# Substitutions in a minibinder against a phage tail protein

Target, phage tail protein (possibly a single domain): MTERTLADADPVSELLAWLQQSTGVADALGGPGRVSGIPEAPWPHLVVTHGPGGDLRDLTWATSPEVTLELHGDPGGWPGRAELRRILLLCATAAKKVVEAPHVPGLPVISGIAPSGTLIWSPLVDGQPRWILTLAVTIHP

Starting minibinder: SGEESKLIEEFVEDLLEVVLEYENGDISDEEFAKKGLEVLEDYEDDLKEAFKNSPKKDEFEKLWEQLKNVLEEDGDIDEIFNLLLYLILLV

Co-folded model of the target and the binder:
């Protein structure tokens, strides 16, 4: 059940698809194939998931859904905290450009991206580097 | 706003080069403040003009003044990155 449809208007699916095709993101990460819904090699890797509240589309019409970007470095600690943060900022720049994407009939439209907090340094228990950014997304079926 | 977005991206790229020099230890705290403020000075008139009629003008100016203050006072890199994020996402 990963097919993108107008009826679902899933901001994670739409933003993930956008970031997966972005040459700016691939360049910032050091190669293609580094954007998905789970953390995996090659590193650095950008994970796109629902925000801390989960998939809120079913709960309320009135709230903007949130999408979380998690940028993981290598378990060996490379790149470091500073460089990984710079890379996440570049990914955020690419994410914002989704609002300029041409409208595709039959797909939902993201019309707004806003911060839902600050950049958060949140390494994993094993010390793997990770920065987190949560975005509020305005999306229209 | 294609014009605002392009100017913000150019500004961010130029400021991040100064941040990189500083994080690499290539410039002192004093040089960082000076070079950072020079980048802001270089873009200020063009950005204020680009936002002149924007509904986001007041928020831009608030973020811009906050960024100047950080650079003038303590150069807190964490705060600079958050302000740059907010500017990027504003447009």
């Amino acid at each position: 059940m990963t097919e993108r449809t107008l009826a679902d208007a899933d901001p994670v699916s739409e933003l993930l698809a956008w970031l997966q095709q972005s040459t700016g993101v691939a360049d910032a990460l050091g190669g293609p194939g580094r954007v998905s819904g789970i953390p995996e090699a090659p590193w650095p890797h950008l994970v796109v998931t629902h925000g801390p509240g989960g998939d809120l589309r079913d709960l309320t019409w009135a709230t903007s859904p949130e999408v979380t970007l998690e940028l993981h470095g290598d378990p060996g600690g490379w790149p470091g905290r500073a460089e990984l943060r710079r890379i996440l900022l570049l990914c955020a720049t690419a994410a914002k450009k989704v609002v300029e994407a041409p409208h595709v009939p039959g797909l939902p439209v993201i019309s707004g991206i806003a911060p839902s907090g600050t950049l958060i340094w949140s390494p994993l228990v094993d010390g793997q580097p990770r920065w987190i950014l949560t975005l509020a997304v305005t999306i229209h079926p | 706003s294609g014009e605002e977005s392009k100017l913000i991206e150019e500004f961010v790229e130029d400021l991040l080069e100064v941040v990189l020099e500083y994080e690499n230890g290539d410039i002192s705290d004093e040089e960082f403040a000076k070079k950072g403020l020079e980048v802001l000075e270089d873009y200020e008139d063009d950005l204020k003009e680009a936002f002149k009629n924007s509904p986001k003008k007041d928020e831009f100016e608030k973020l811009w003044e906050q960024l100047k203050n950080v650079l003038e006072e303590d150069g807190d890199i964490d705060e600079i990155f958050n302000l740059l994020l907010y500017l990027i996402l504003l447009v």

All structures and effects here are computed rather than measured, and each outcome reflects how a predictive model scores the interface.

1. Glu9→Gln/Ile88→Val. Glu9, in binder helix 1, packs against target Thr93 and forms a salt bridge with Lys97; Ile88, in helix 4, touches target Leu89 and Thr93. The mutant scores far below its parent, the starting design. Both new side chains keep only Thr93, so the lost charge pair, the reduced packing or both may be responsible.

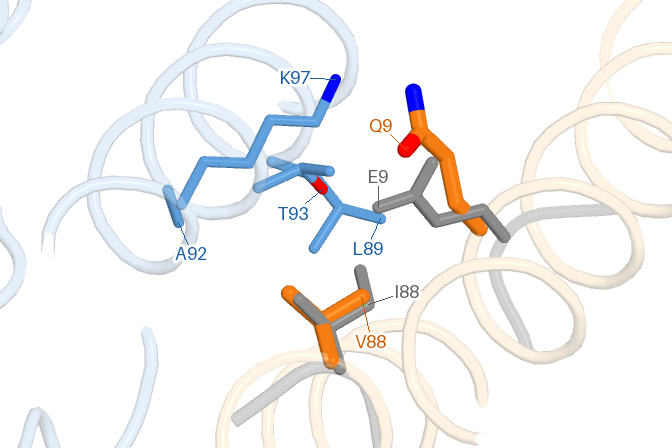
Glu9→Gln/Ile88→Val beside target Leu89, Thr93 and Lys97, with old side chains gray, new ones orange and target residues blue. In every panel, a dashed line is a polar contact in that particular model; the text goes by what most predictions agree on, which may be fewer bonds.

2. Glu9→Gln/Val12→Ala. The same glutamate changes along with Val12, a helix 1 neighbor that grazes target Leu89. Again the score is far below the parent's. Gln9 only brushes target Thr93 and Lys97, and Ala12 makes no stable contact. The shared loss of charge at binder position 9 is a plausible cause, though neither mutant isolates it.

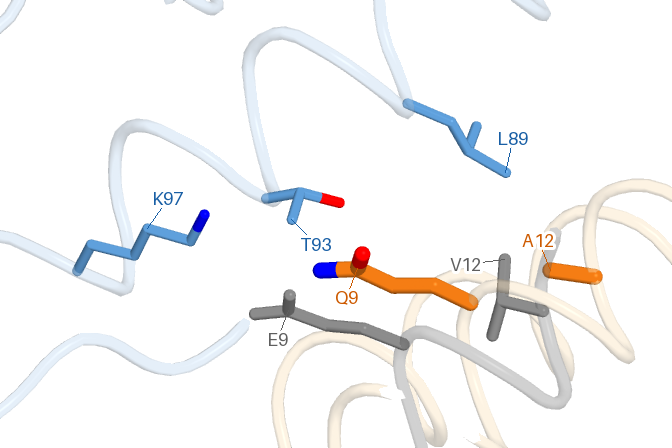
Glu9→Gln/Val12→Ala near target Leu89, Thr93 and Lys97.

3. Gly2→Arg/Glu9→Asp. Gly2, at the start of helix 1, has no lasting target contact, while Glu9 pairs with target Lys97. This mutant scores above the parent and replaces it. Arg2 rests against target Glu100, and the shorter Asp9 bridges to both Lys96 and Lys97. Better charge matching at this end of the target helix probably helps, through either substitution or both.

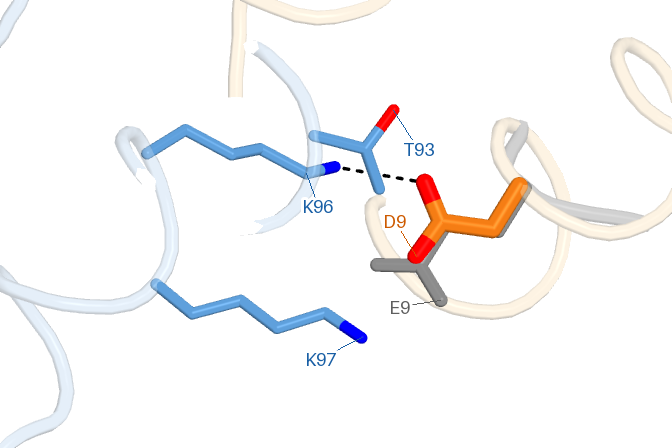
Glu9→Asp with target Thr93, Lys96 and Lys97.

4. Asn82→Tyr/Leu85→Asp. In helix 4, Asn82 touches target Thr118 and hydrogen-bonds to the Leu119 backbone, while Leu85 lies against target Leu89, Leu119 and Leu133. The result falls far below the parent, with no reliable placement of the binder. Burying a carboxylate among three leucines is likely costly, and tyrosine may add to the problem.

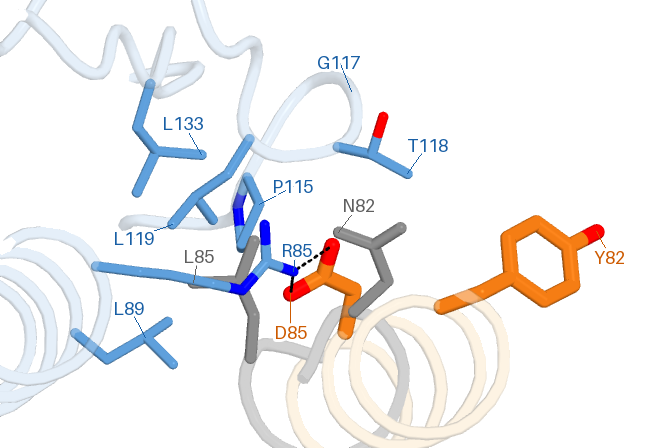
Asn82→Tyr/Leu85→Asp among target Leu89, Thr118, Leu119 and Leu133.

5. Tyr86→Glu/Ile88→Leu. Binder Tyr86 covers target Pro115, and Ile88 contacts target Leu89, Thr93 and Lys96. The pair scores far below the parent. Glu86 hardly reaches the proline; Leu88 keeps target Leu89 and hydrogen-bonds to the Lys96 backbone but loses Thr93. Aromatic rings pack well against proline, so losing that ring may outweigh the packing gained elsewhere on helix 4.

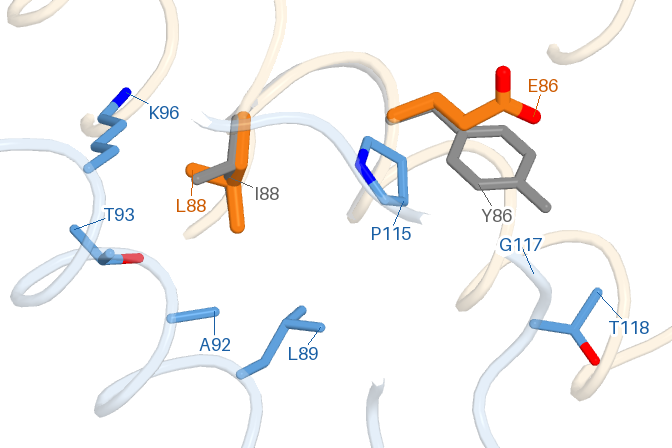
Tyr86→Glu/Ile88→Leu beside target Leu89, Thr93, Lys96 and Pro115.

6. Asp78→Lys/Leu84→His. Asp78, in helix 4, forms salt bridges with target Arg81 and Arg85, and Leu84 packs against target Leu89. The mutant lands far below the parent, and its binding position is uncertain. Lysine would face two like charges, and histidine puts polarity into a greasy contact; either could destabilize the complex.

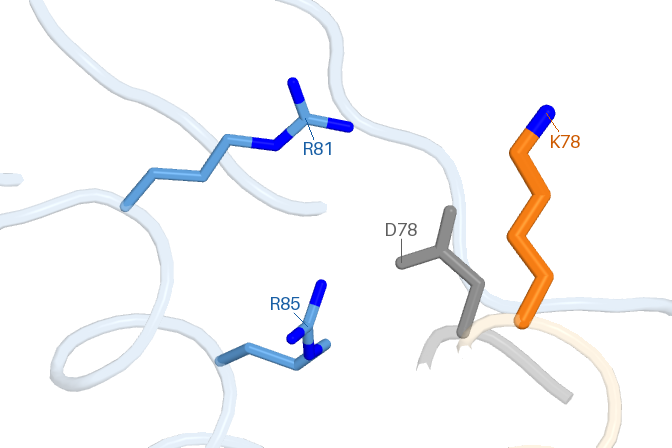
Asp78→Lys facing target Arg81 and Arg85.

7. Lys56→His/Leu85→Val. Lys56 sits in a binder loop with no persistent target contact, whereas Leu85 meets target Leu89, Leu119 and Leu133. The score is about level with the parent's, and the parent stays. His56 likewise makes no contact, and Val85 reaches all three leucines, suggesting that a smaller hydrophobic side chain can serve here.

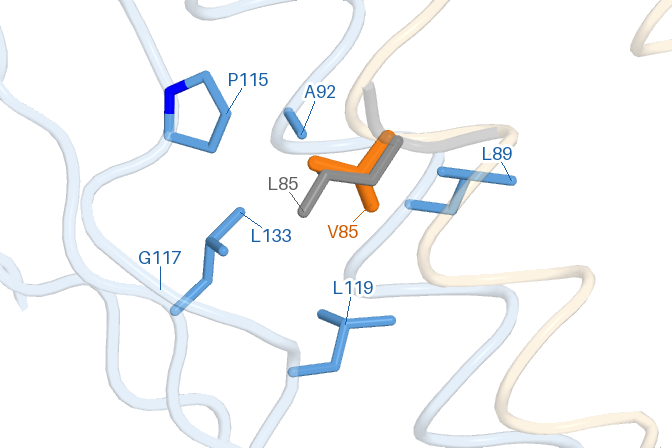
Leu85→Val against target Leu89, Leu119 and Leu133.

8. Asp9→Ile/Leu85→Phe. Binder Asp9 pairs with target Lys96 and Lys97, and Leu85 occupies the leucine patch. This combination scores far below the parent. Ile9 touches target Thr93 and Lys97 without salt bridges, and binder Ser5 loses its hydrogen bond to Lys96. Phe85 adds target Leu88 and Ala92, but the extra packing may crowd the site or simply fail to repay the lost polar contacts.

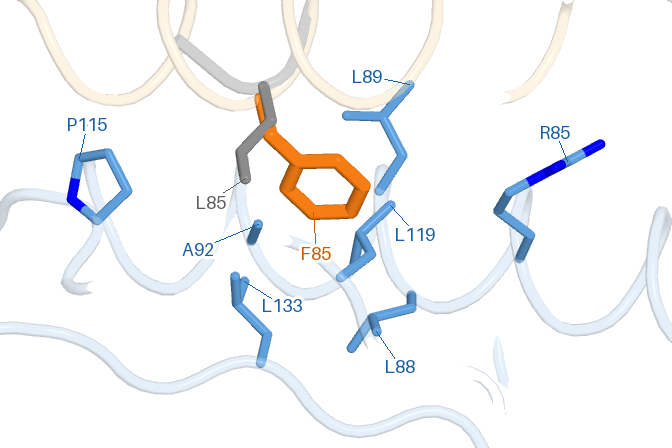
Leu85→Phe among target Leu88, Leu89, Ala92, Leu119 and Leu133.

9. Phe81→Met/Asn82→Thr. Phe81, in helix 4, lies across target Arg85, Arg86 and Leu89, and Asn82 bonds to the target Leu119 backbone. The mutant scores below the parent. Met81 gives up Arg86, and Thr82 hydrogen-bonds to target Thr118 instead. Threonine may fit this loop less well, but the two effects cannot be separated.

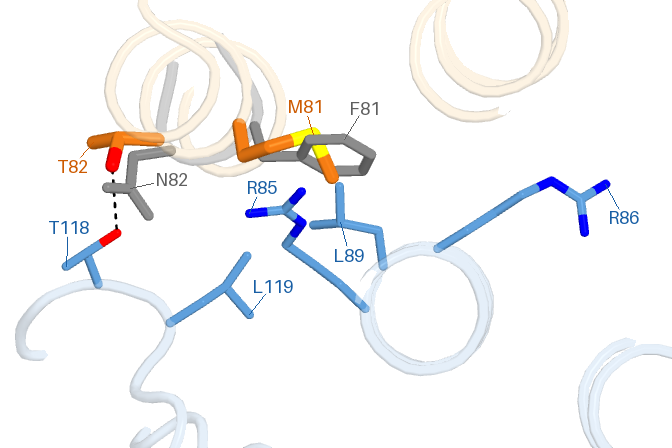
Phe81→Met/Asn82→Thr near target Arg85, Arg86, Leu89, Thr118 and Leu119.

10. Phe81→Leu/Ile88→Phe. Both binder residues touch target Leu89, with Phe81 also reaching Arg85 and Arg86, and Ile88 reaching Thr93 and Lys96. Far below the parent, this mutant yields no dependable complex. Both positions remain hydrophobic, so shape is the likelier problem; perhaps a ring at 88 is too bulky against the target helix.

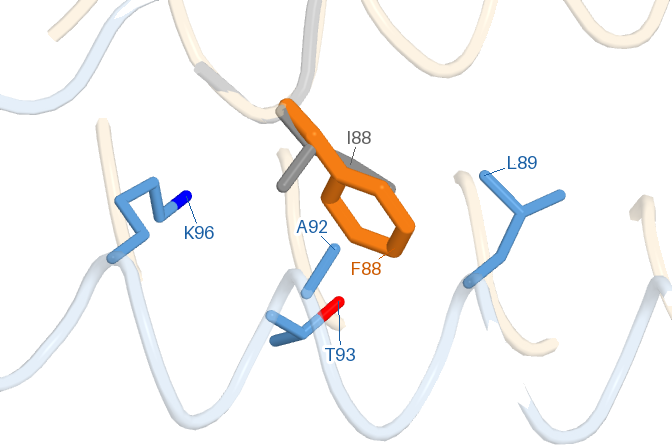
Ile88→Phe beside target Leu89, Thr93 and Lys96.

11. Arg2→Ile/Leu89→Ile. Binder Arg2 touches target Glu100, and binder Leu89, near the end of helix 4, touches target Pro115. The score drops far below the parent's. Ile2 scarcely meets Glu100. Ile89 adds target Ile113 and Ala114, although binder Leu85 loses target Leu119. Removing the positive charge or shifting helix 4 could explain the drop.

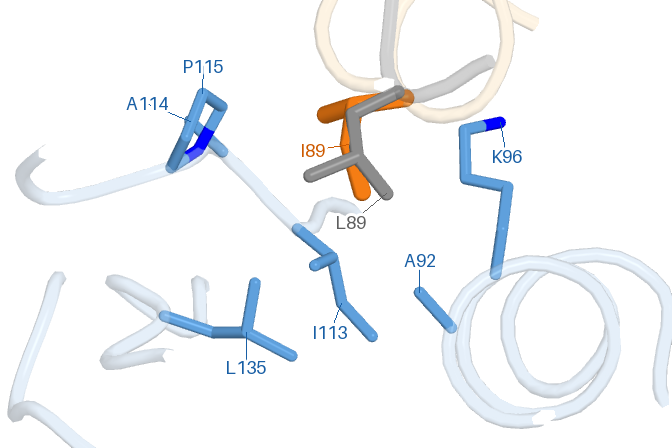
Leu89→Ile next to target Ile113, Ala114 and Pro115.

12. Glu23→Arg/Leu85→Ile. Glu23, in helix 1, forms a salt bridge with target Arg85, and binder Leu85 sits on the leucine patch. The mutant scores far below the parent and cannot be placed with confidence. Since the similarly branched valine was tolerated at 85, repulsion between the two arginines is the stronger suspect.

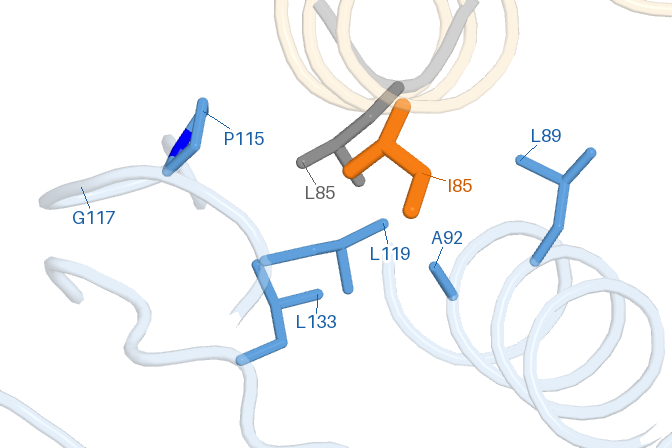
Leu85→Ile among target Leu89, Leu119 and Leu133.

13. Arg2→Lys/Leu84→Gln. Binder Arg2 contacts target Glu100, and Leu84 contacts target Leu89. Together the substitutions score far below the parent. Each new side chain only skims its former partner. Positive charge alone may be insufficient at position 2, or position 84 may need a nonpolar residue, as the histidine mutant also suggests.

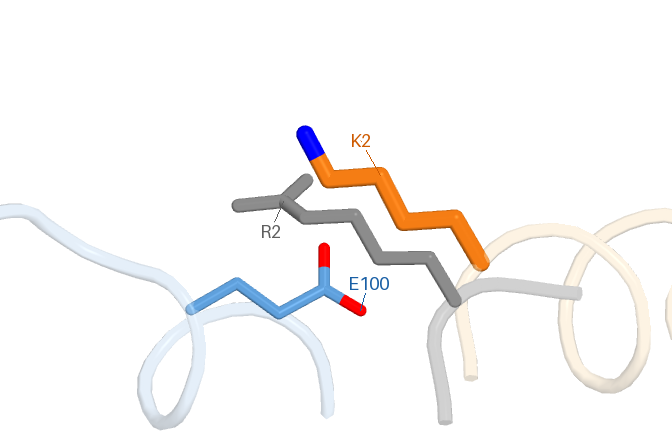
Arg2→Lys near target Glu100.

14. Asp9→Glu/Leu89→Gln. Binder Asp9 bridges target Lys96 and Lys97, while binder Leu89 packs against target Pro115. The outcome is far below the parent, with no trustworthy binding arrangement. Glutamate was compatible with the starting complex, which points toward the polar Gln89 being a poor match for the hydrophobic surface around the proline.

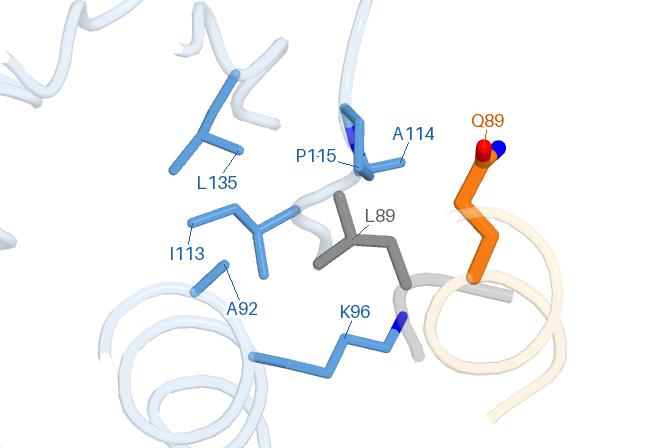
Leu89→Gln beside target Ile113, Pro115 and Leu135.

15. Phe81→Gln/Asn82→Asp. Binder Phe81 spans target Arg85, Arg86 and Leu89; Asn82 touches target Thr118 and bonds to the Leu119 backbone. The mutant scores far below the parent. Gln81 keeps Arg85 and Leu89, Asp82 keeps only Thr118, and binder Leu84 loses target Leu89. Aspartate lacks asparagine's side-chain hydrogen-bond donor, and glutamine is less hydrophobic than phenylalanine, so both may contribute.

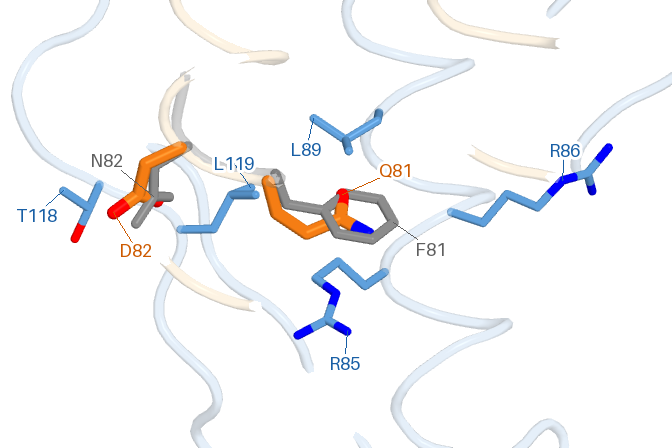
Phe81→Gln/Asn82→Asp near target Arg85, Leu89, Thr118 and Leu119.

16. Ser5→Arg/Asn82→Tyr. Ser5, in helix 1, hydrogen-bonds to target Lys96, and Asn82 engages target Thr118 and Leu119. This pairing comes in far below the parent. Arg5 gains a salt bridge with target Glu100, but binder Asp9 loses its bridge to Lys97. Tyr82 leans on Leu119 without the backbone bond. The new charge pair apparently cannot cover these losses.

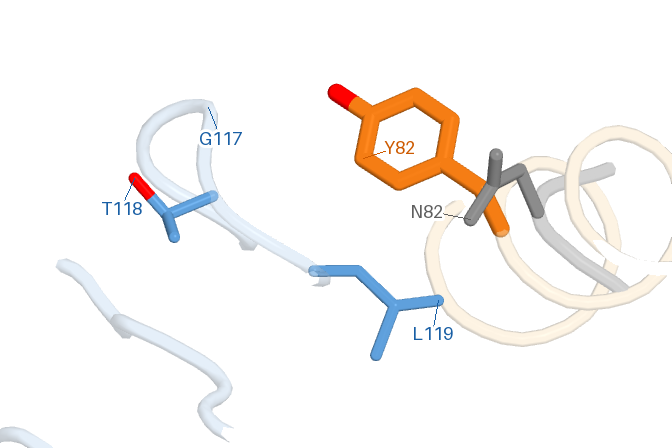
Asn82→Tyr beside target Gly117, Thr118 and Leu119.

17. Val12→Thr/Asn82→Tyr. Binder Val12 lightly touches target Leu89, and Asn82 holds the target Leu119 backbone. The mutant scores far below the parent. Thr12 grazes target Thr93, and Tyr82 packs against Thr118 with no hydrogen bond. Tyrosine has now fared badly with three different partners, suggesting that this site prefers a compact amide.

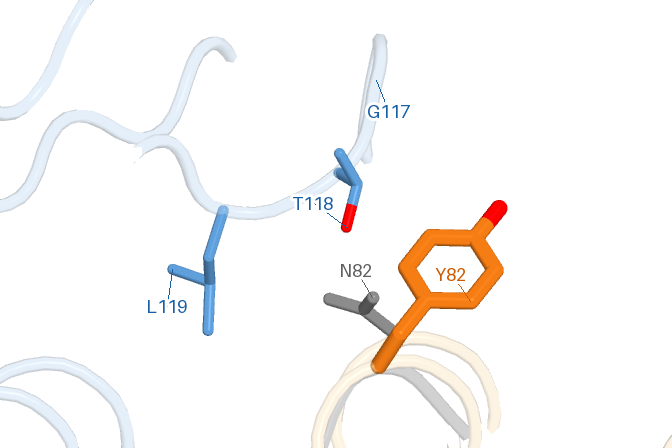
Asn82→Tyr at target Gly117, Thr118 and Leu119.

18. Phe81→Ile/Leu89→Phe. Binder Phe81 rests on target Arg85, Arg86 and Leu89, while binder Leu89 reaches only Pro115. The mutant scores above the parent and is carried forward. Phe89 contacts target Ala92, Lys96, Ile113, Ala114, Pro115 and Leu135, filling the space between helix and strands. Ile81 keeps Arg85 and Leu89, and binder Leu16 picks up Arg86. The ring's broad packing plausibly outweighs the accompanying loss of both binder Asp78 salt bridges, although Ile81 may share the credit.

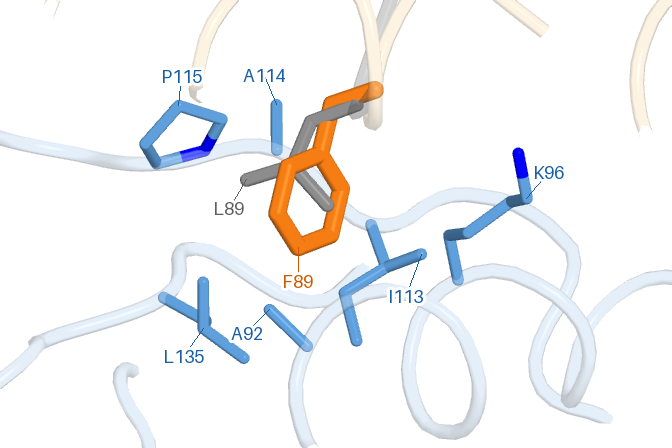
Leu89→Phe among target Ala92, Lys96, Ile113, Ala114, Pro115 and Leu135.

19. Leu20→Thr/Leu85→Val. Leu20, in helix 1, packs against target Ala82, Glu83 and Arg86; binder Leu85 now contacts target Leu89, Pro115 and Leu133. The score is below the parent's. Thr20 makes only glancing contacts, and Val85 loses Leu133. Binder Glu17 also loses its salt bridge to target Arg86, and Asn82 its hydrogen bond to Thr118. Valine's earlier tolerance casts suspicion on Thr20, but that was in a different parent.

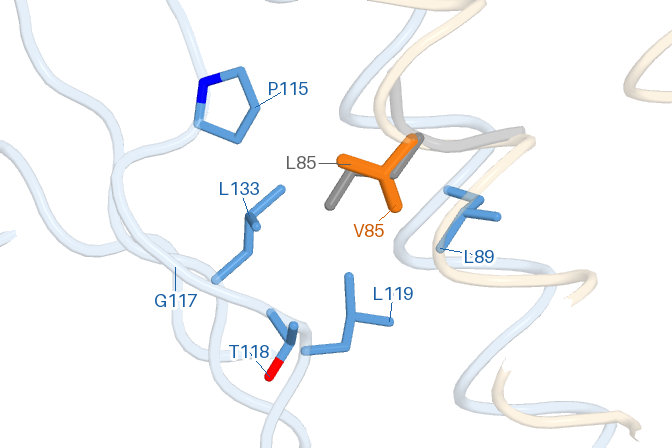
Leu85→Val near target Leu89, Pro115 and Leu133.

The best design is mutant 18, which carries Gly2→Arg/Glu9→Asp/Phe81→Ile/Leu89→Phe and scores above the start, with a confidently predicted interface.

Final sequence: SREESKLIDEFVEDLLEVVLEYENGDISDEEFAKKGLEVLEDYEDDLKEAFKNSPKKDEFEKLWEQLKNVLEEDGDIDEIINLLLYLIFLV

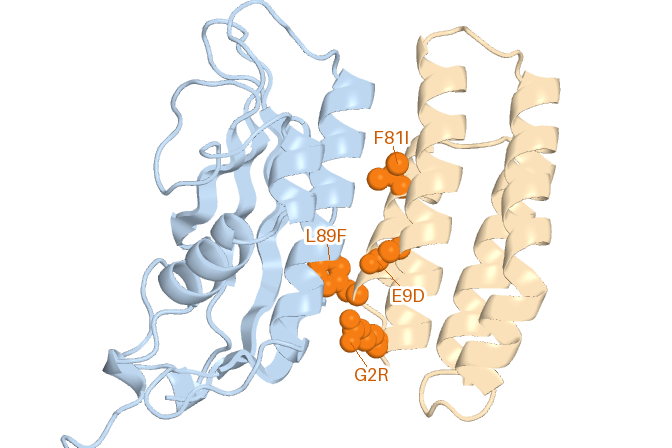
The whole final complex, with the target pale blue, the binder pale orange and side chains that differ from the start as orange spheres.

The predictions favor a hydrophobic face on binder helix 4, wrapped around target Leu89 and extending onto the strands. That means isoleucine at binder positions 81 and 88, leucine at 85 and phenylalanine at 89, where the ring lies between target Ala92, Lys96, Ile113 and Leu135. At the edge, they favor Tyr86 against target Pro115 and a compact hydrogen-bonding Asn82 beside target Thr118.

Along binder helix 1, they favor acids opposite the target's basic residues: Asp9 for Lys96 and Lys97, Glu17 for Arg86, and Glu23 for Arg85. Binder Ser5 adds a hydrogen bond, and Leu16 and Leu20 supply packing. Arg2 is retained, though it makes no steady contact in the final complex.

The predictions disfavor removing the charge at binder position 9, placing positive residues at 23 or 78, introducing polar side chains at 20, 81, 84, 85 or 89, and putting aromatic rings at 82, 85 or 88. Because every mutant pairs two substitutions, these preferences are inferences, best supported where a pattern recurs, as at positions 9 and 82.